Researcher: The target is bacterial 6-carboxy-5,6,7,8-tetrahydropterin synthase: MSMQRQPDSGEIVMIRLAKQAMKFSAGHFTIFSASERERLHGHNFTVEVDIEARMLGNGMCFDYGLYKDRVIALCRELNEWMLLPTRSPYLRIEEAGEQVLAHFAGQVIPFLRRDVRLLPLENITLEELARWFLERLAEDPQTLREHAVVAIEVRVFSGPGQSAGRRMVMPQ

The starting minibinder, our first template, is: SPETALERYDRYSRENPDGIAVWVPPEADAGNPSAGHVMLLEDDDEYDEFRRALRDAAGDADAMRRVLEEYERRSEQ

This is the structural model for those sequences.
């Protein structure tokens, strides 16, 4: 019996979730100011998640499959939607029957409600999307602690070399 | 010139989207991107095998090292 190794709660292991199904195609535009935004367009986004966890000690075993399934489900929530931010200081969202009206710089962009996904974000950027995933992966801190998770990092890609990430470390 | 551990971890992930890239940094030097063991697990079944092997080696530093070296070796061959 080695008491010295067991109190360390096991080895730190970093595991990357980067399955082919961790992707979504969505429409968006970035807002730069009160008067400047991108034209409407879209990307085939991909998502990587790195999870740091303790895998040893008192038999705590990190279950990769649960986190894999959760990331895939989050990607499906965004797939084939026009994404609009609800917390932009420059974009006012008006829901009007079967339409969602996006007001920007004195102009209006009409969408069908069935085509729009409203996100509680200030902008639809890679950084804000990474935060959206991270917040949902970390929404139950007790479960993360039971799984011995130490940190989670999310990276969202809009293409090769175009990515942004967000990292959270579990409080000790 | 050989890749760092971090570079190999990134490469395994990018080249093998159906696999699982794993990096086990050394306890004493966890921030060093050149250190530790890096492996590519082919699928969820191999991940579960790896997980059980780590659990079975818990508390035995020599057994742990042998497990990490074995899975790293499999990934290089």
């Amino acid at each position: 019996m080695s008491m010295q190794r067991q109190p360390d709660s096991g080895e730190i292991v970093m595991i990357r979730l980067a399955k082919q199904a961790m992707k979504f195609s969505a429409g968006h535009f970035t807002i730069f100011s009160a008067s400047e935004r991108e034209r409407l367009h879209g990307h085939n986004f991909t998502v990587e998640v790195d999870i740091e966890a303790r895998m040893l000690g008192n038999g705590m075993c990190f279950d990769y499959g649960l986190y894999k399934d959760r990331v895939i489900a989050l990607c499906r929530e965004l797939n084939e939607w026009m994404l609009l931010p609800t917390r932009s200081p420059y974009l006012r969202i008006e829901e009007a029957g079967e339409q969602v009206l996006a007001h920007f710089a004195g102009q209006v962009i009409p969408f069908l409600r069935r085509d729009v996904r409203l996100l509680p974000l200030e902008n639809i950027t890679l950084e804000e999307l990474a935060r959206w995933f991270l917040e949902r992966l970390a929404e139950d801190p007790q479960t993360l602690r039971e799984h011995a998770v130490v940190a989670i990092e999310v990276r969202v890609f809009s293409g090769p070399g175009q990515s942004a990430g967000r990292r959270m470390v579990m409080p000790q | 010139s050989p890749e760092t551990a971090l570079e190999r971890y990134d490469r395994y992930s990018r080249e093998n989207p159906d696999g699982i890239a794993v990096w086990v940094p050394p306890e004493a030097d966890a921030g060093n991107p050149s250190a530790g063991h890096v492996m590519l697990l082919e699928d969820d079944d191999e991940y579960d095998e790896f997980r059980r092997a780590l659990r079975d080696a818990a508390g035995d530093a020599d057994a742990m090292r042998r497990v990490l070296e074995e899975y790293e070796r499999r990934s290089e061959q």

Where do they meet?

Modeller: The binder's first strand pairs with the target strand around Met14 and Arg16. Its first helix also covers these residues, while its second lies against target Met55, Phe62, Tyr64 and Lys68. Nothing here is measured: the structures and all effects on binding are a model's predictions.

Researcher: What does Pro17Gly/Tyr47Ile do to the binder?

Modeller: Loop residue Pro17 touches target Gln20, and Tyr47, in the second helix, rests against target Ile15 and Tyr64. The variant is predicted to bind far worse, with no reliable placement. A looser loop or the lost aromatic surface could be responsible.

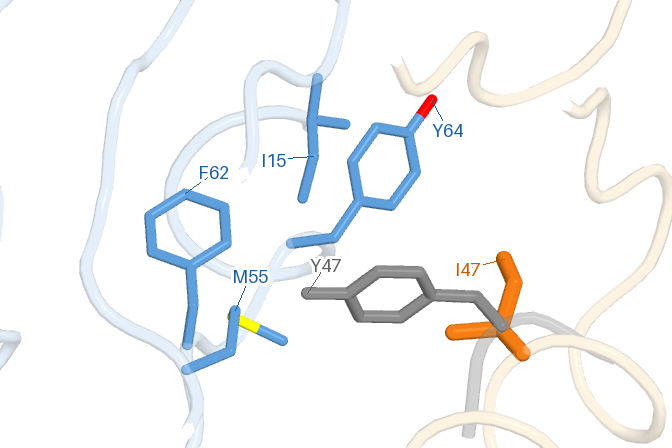
Tyr47Ile overlaid near target Ile15 and Tyr64, with the old side chain gray, the new orange and target residues blue. The close-ups each come from a single predicted structure, whose polar contacts are dashed; a bond that most other predictions lack is treated as absent in the text.

Researcher: And Ser13Gln/Gly59Thr?

Modeller: Ser13, in the first helix, meets target Arg16; binder Gly59 has no lasting contact. Predicted binding is far worse, and the complex is uncertain. Glutamine may crowd the arginine, or threonine may strain a loop suited to glycine.

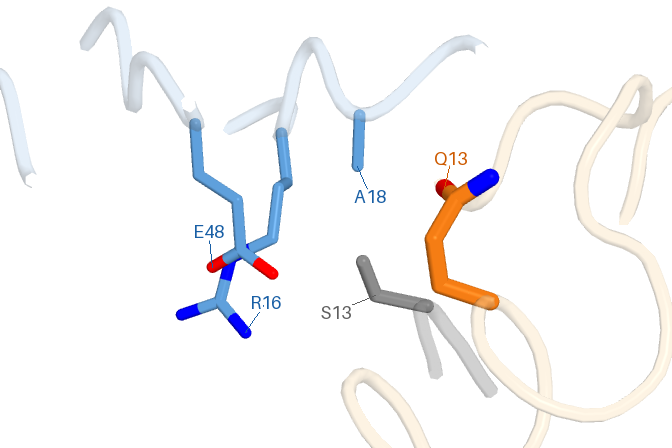
Ser13Gln beside target Arg16, Ala18 and Glu48.

Researcher: What about Asp44Arg/Ala58Gly?

Modeller: Asp44, in the second helix, forms a salt bridge with target Lys68, and loop residue Ala58 grazes target Gly57. This pair is predicted to bind far worse. No clear arrangement emerges, possibly because arginine turns attraction to the lysine into repulsion.

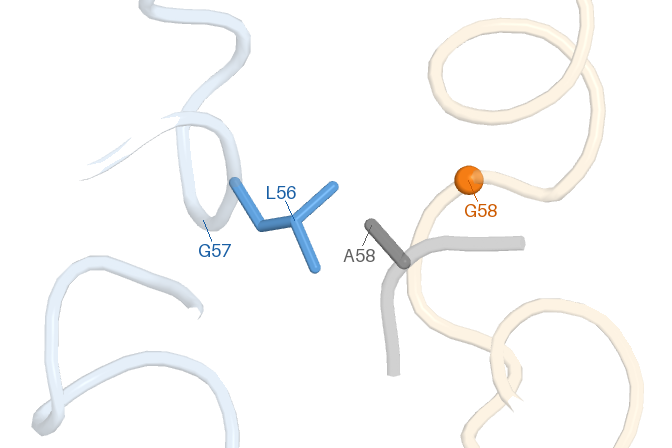
Ala58Gly overlaid near target Leu56 and Gly57.

Researcher: How does Tyr9His/Ile20Lys/Trp23Glu fare?

Modeller: From the first helix, Tyr9 lies against target Met14, Arg16 and Asp50, hydrogen bonding to Asp50 and the Arg16 backbone. On the strand, Ile20 touches target Tyr64, and Trp23 pairs with and covers target Met14. The variant is predicted to bind far worse and cannot be placed reliably. Charges probably make poor substitutes for this hydrophobic packing.

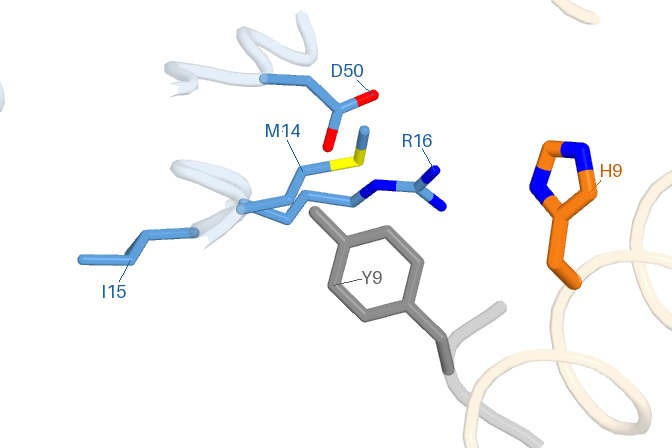
Tyr9His overlaid near target Met14, Arg16 and Asp50.

Researcher: And Ala21Pro/Glu27Ala?

Modeller: Strand residue Ala21 shares a backbone hydrogen bond with target Arg16; loop residue Glu27 sits near the like charge of target Glu11. Binding is predicted to be far worse, with no settled geometry. Proline lacks an amide hydrogen and may disrupt strand pairing, outweighing any relief from repulsion.

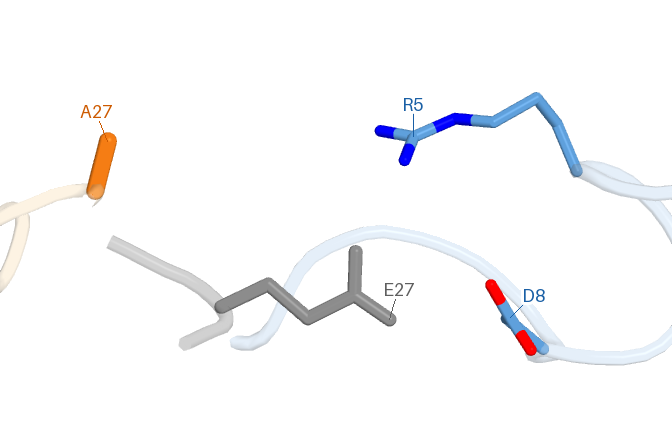
Glu27Ala overlaid near target Arg5 and Asp8.

Researcher: What happens with Tyr9Lys/Pro17Trp/Arg51Met?

Modeller: Tyr9 covers target Met14 and Arg16, Pro17 meets target Gln20, and Arg51, in the second helix, hydrogen bonds to the target's Phe62 backbone. The prediction is far worse binding, without a trustworthy complex. Lysine beside Arg16 may be repelled, though any of the mutations could contribute.

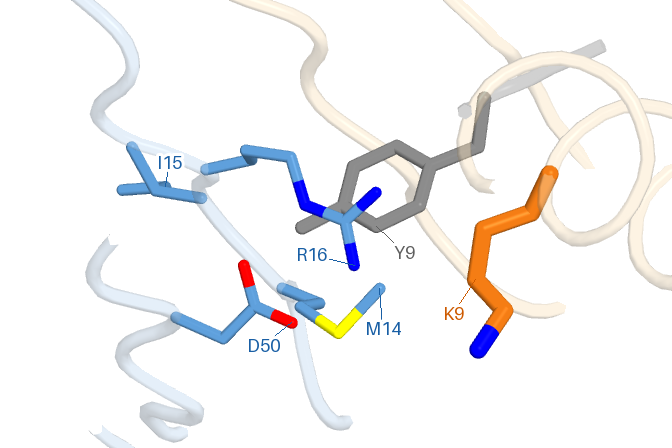
Tyr9Lys beside target Met14, Arg16 and Asp50.

Researcher: And Tyr9Phe/Asp10Phe/Glu27Phe?

Modeller: Tyr9 lies on target Arg16, its helix neighbour Asp10 forms a salt bridge with that arginine, and Glu27 is near target Glu11. This variant is predicted to bind worse. It docks elsewhere, with Phe9 against target Ser25, Gly42 and His43, Phe10 against target Ser25 and Glu80, and Phe27 brushing target Arg39. Losing the bridge while adding exposed rings may favor another patch.

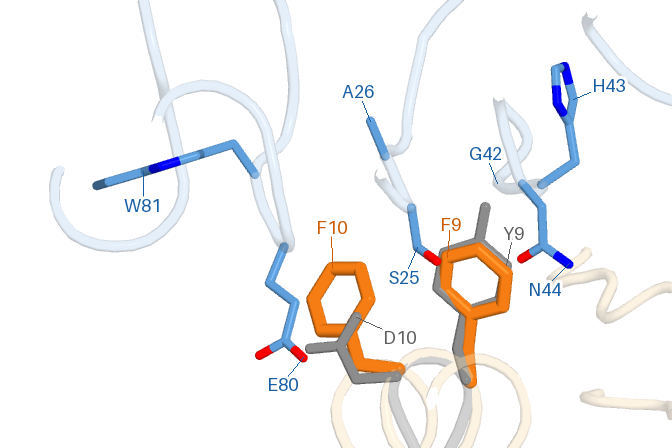
Tyr9Phe/Asp10Phe overlaid near target Ser25, Gly42, His43 and Glu80.

Researcher: What of Tyr9Arg/Ile20Val/Arg55Gln?

Modeller: Tyr9 meets target Arg16, Ile20 meets target Tyr64, and Arg55, in the second helix, lies along target Gly59 and Cys61. Far worse binding is predicted, with the binder's position unclear. Two adjacent arginines might repel, and the shorter side chains might lose packing.

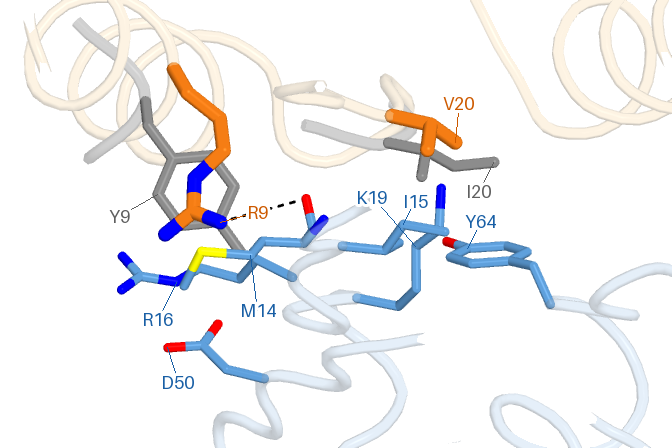
Tyr9Arg/Ile20Val with target Met14, Arg16 and Tyr64.

Researcher: And Tyr9Asn/Arg55Tyr?

Modeller: The original residues again cover target Met14 and Arg16, and Gly59 and Cys61, respectively. The pair is predicted to bind far worse and gives no dependable structure. Asparagine may be too small and polar to replace the ring.

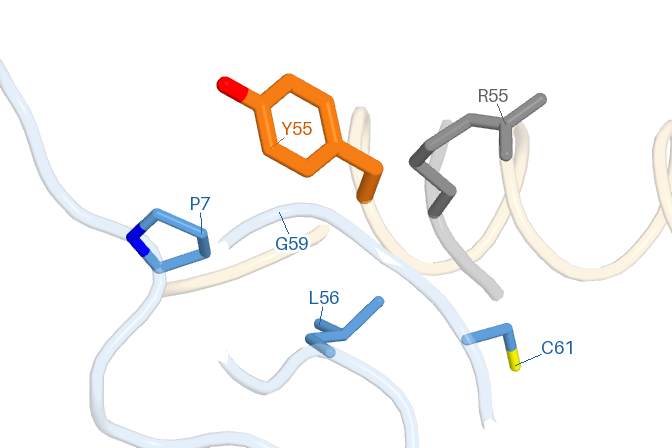
Arg55Tyr near target Gly59 and Cys61.

Researcher: How about Tyr9His/Asp18Leu/Arg51His?

Modeller: Tyr9 hydrogen bonds to target Arg16 and Asp50, Asp18's loop backbone to target Lys19, and Arg51 to target Phe62. Modelled binding is far worse, leaving no reliable contacts. The histidines may fall short of their predecessors' partners.

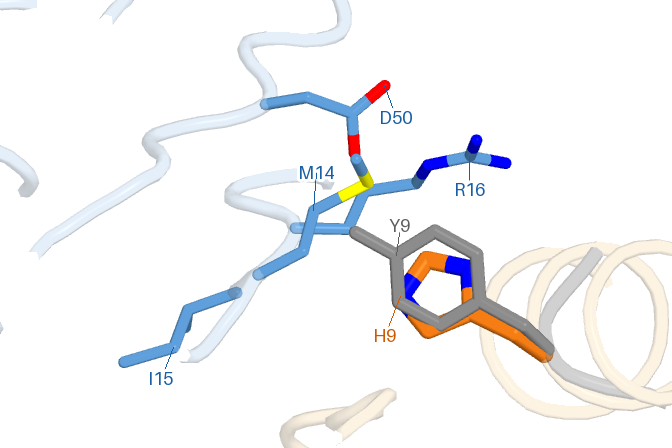
Tyr9His superimposed beside target Met14 and Arg16.

Researcher: And Tyr9His/Arg51Pro?

Modeller: These replace the same partners of target Arg16, Asp50 and Phe62. This too is predicted to bind far worse, with uncertain docking. Proline may break the second helix, but its effect cannot be separated from histidine's.

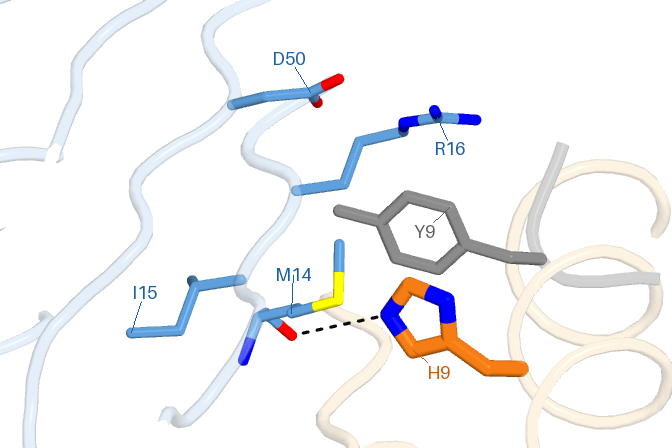
Tyr9His with target Met14, Arg16 and Asp50.

Researcher: What does Ser13Asp/Glu27Ser/Arg51Ile give?

Modeller: Ser13 touches target Arg16, Glu27 neighbours target Glu11, and Arg51 bonds to target Phe62. The variant is predicted to bind far worse and finds no convincing fit. Although aspartate could attract Arg16, it is a poor helix former, and isoleucine's side chain cannot hydrogen bond.

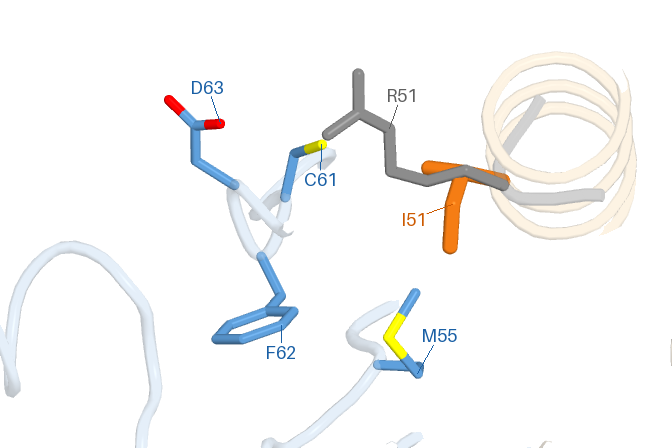
Arg51Ile near target Met55 and Phe62.

Researcher: And Tyr9Phe/Arg55Ala?

Modeller: Tyr9 combines ring packing with hydrogen bonds to target Arg16 and Asp50; Arg55 rests on target Gly59 and Cys61. This variant is predicted to bind better and becomes the template. Phe9 still covers target Met14 and Arg16, suggesting the ring matters more than the hydroxyl. Ala55 only skims target Arg5, Leu56 and Gly57, and may steady its helix. Either mutation could supply the gain.

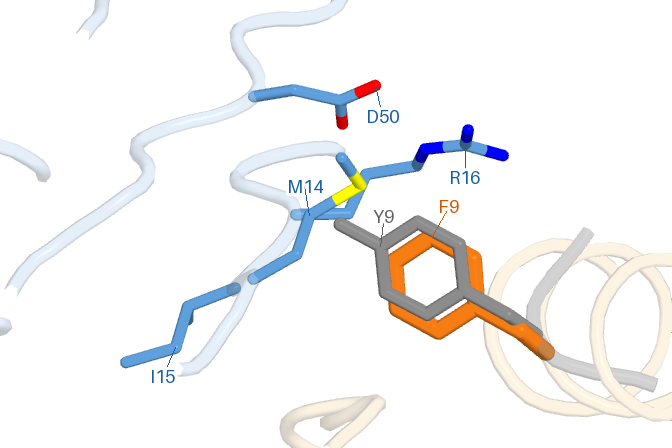
Tyr9Phe beside target Met14, Arg16 and Asp50.

Researcher: On that template, what does Ala30Val/Met64Arg do?

Modeller: Loop residue Ala30 has no persistent partner, and Met64, in the third helix, touches target Glu11. Predicted binding is about the same, so the template stays. Val30 remains free, while Arg64 adds a salt bridge to Glu11. Binder Val24 and Arg51 gain contacts with target Glu11 and Met55, respectively. The cost of stripping water from the charges may offset these additions.

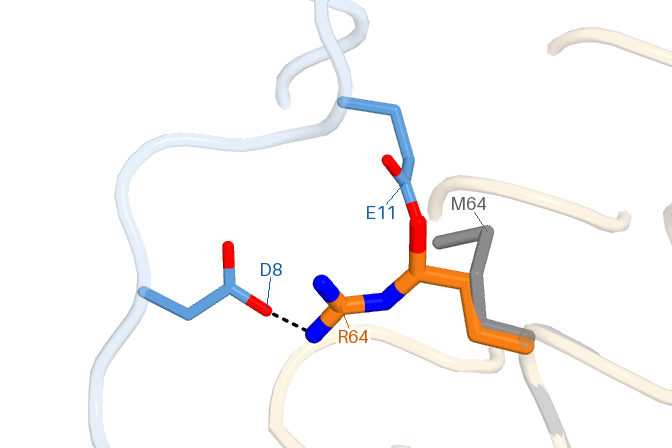
Met64Arg near target Asp8 and Glu11.

Researcher: And Gly19Leu/Glu27Phe/Ala58Val?

Modeller: Gly19's loop backbone hydrogen bonds to target Lys19, Glu27 is near target Glu11, and Ala58 now grazes target Arg5. The combination is predicted to bind worse. Phe27 meets target Arg5, Gln6 and Glu11, and Val58 meets target Gly10 and Gly57, but Leu19 loses the hydrogen bond. That loop may need glycine's backbone freedom.

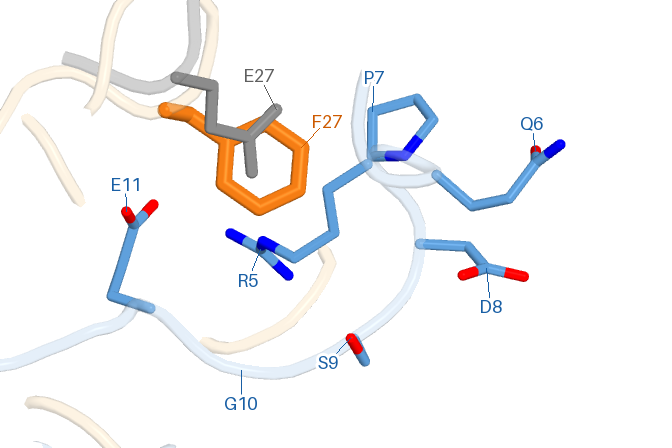
Glu27Phe near target Arg5, Gln6 and Glu11.

Researcher: What about Ser13Leu/Glu27Arg/Ala58Glu?

Modeller: Ser13 contacts target Arg16, Glu27 faces target Glu11, and Ala58 brushes target Arg5. Binding is expected to be far worse, with no credible placement. The new charges look complementary, so crowding by Leu13 is one possible cause.

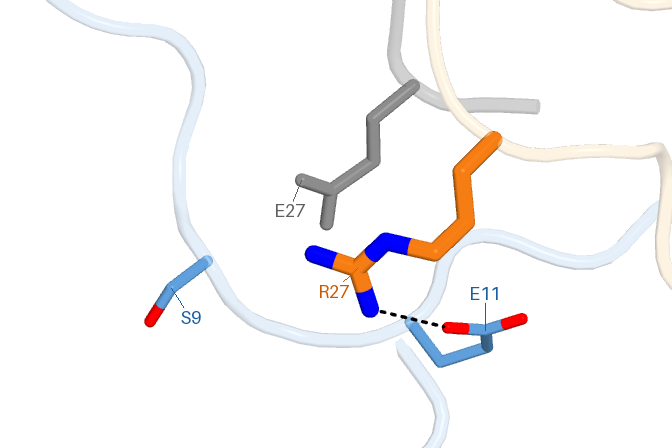
Glu27Arg beside target Ser9 and Glu11.

Researcher: And Tyr47His/Met64Ile?

Modeller: Here Tyr47 nestles among target Ile15, Met55, Phe62 and Tyr64, hydrogen bonding to the Phe62 backbone; Met64 touches target Glu11. The pair is predicted to bind far worse, and its interface is unresolved. Smaller, more polar histidine probably fills that hydrophobic patch poorly.

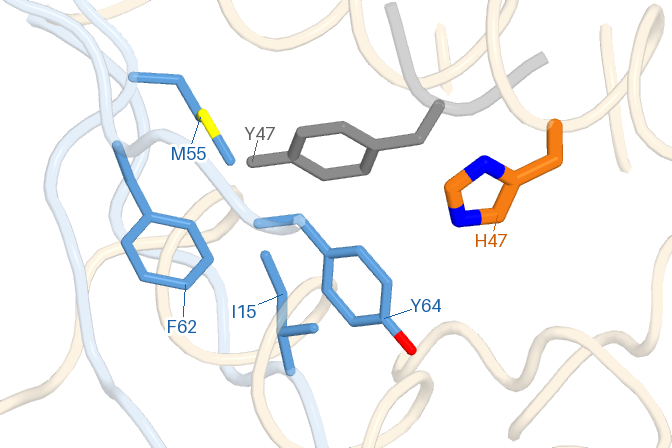
Tyr47His overlaid among target Ile15, Met55, Phe62 and Tyr64.

Researcher: How does Ala5Asn/Pro25Ile/Glu42Pro fare?

Modeller: Ala5, in the first helix, and loop residue Glu42 lack stable target contacts; strand residue Pro25 just reaches target Ile12. The variant is predicted to bind far better and becomes the template. Ile25 forms a backbone hydrogen bond with Ile12. Glu27 forms another with target Gly10 and rests on Ile12, and Val24 meets target Glu11, although Pro17 leaves target Gln20. Replacing proline supplies an amide hydrogen, which plausibly extends the strand pairing. Asn5 and Pro42 stay off the interface but may help indirectly.

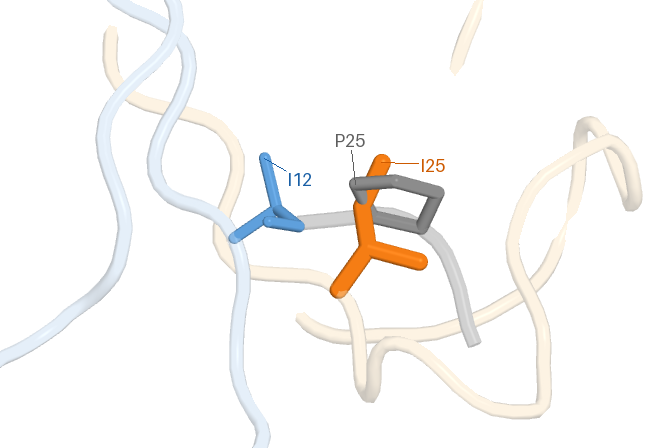
Pro25Ile beside target Ile12.

Researcher: Which design is best overall?

Modeller: The one carrying Ala5Asn/Tyr9Phe/Pro25Ile/Glu42Pro/Arg55Ala, which is predicted to bind far better than the start, with a confidently modelled interface: SPETNLERFDRYSRENPDGIAVWVIPEADAGNPSAGHVMLLPDDDEYDEFRRALADAAGDADAMRRVLEEYERRSEQ

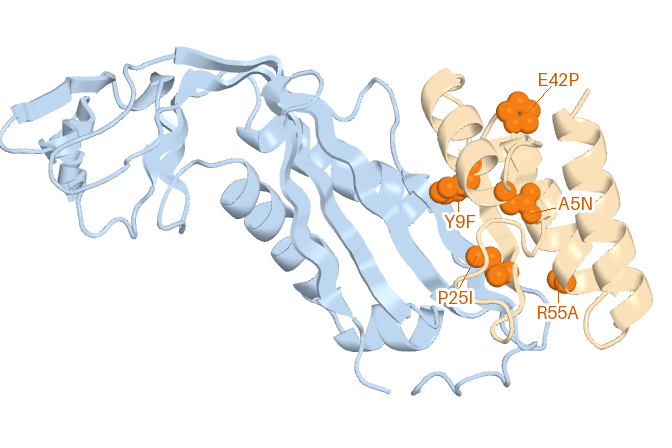
The final complex, with the target pale blue, the binder pale orange and side chains that differ from the start as orange spheres.

Researcher: So what does this target want from a binder?

Modeller: The predictions favor backbone pairing from binder positions 23, 25 and 27 to target Met14, Ile12 and Gly10, supported by hydrophobic strand residues Ile20, Val22, Trp23 and Val24. They also favor rings on the binder's helices: Phe9 over target Met14 and Arg16, and Tyr47 against target Ile15 and Tyr64. Binder Asp10, Glu27 and Asp44 supply acidic partners for target Arg16, Arg54 and Lys68, respectively.

Because the mutations come in groups, the cautions are inferences. In the binder, keep position 13 small and neutral, and retain Gly19 and Arg51. Avoid proline in the pairing strand, charges in place of its hydrophobic residues, smaller side chains at 47, and basic or small polar ones at 9.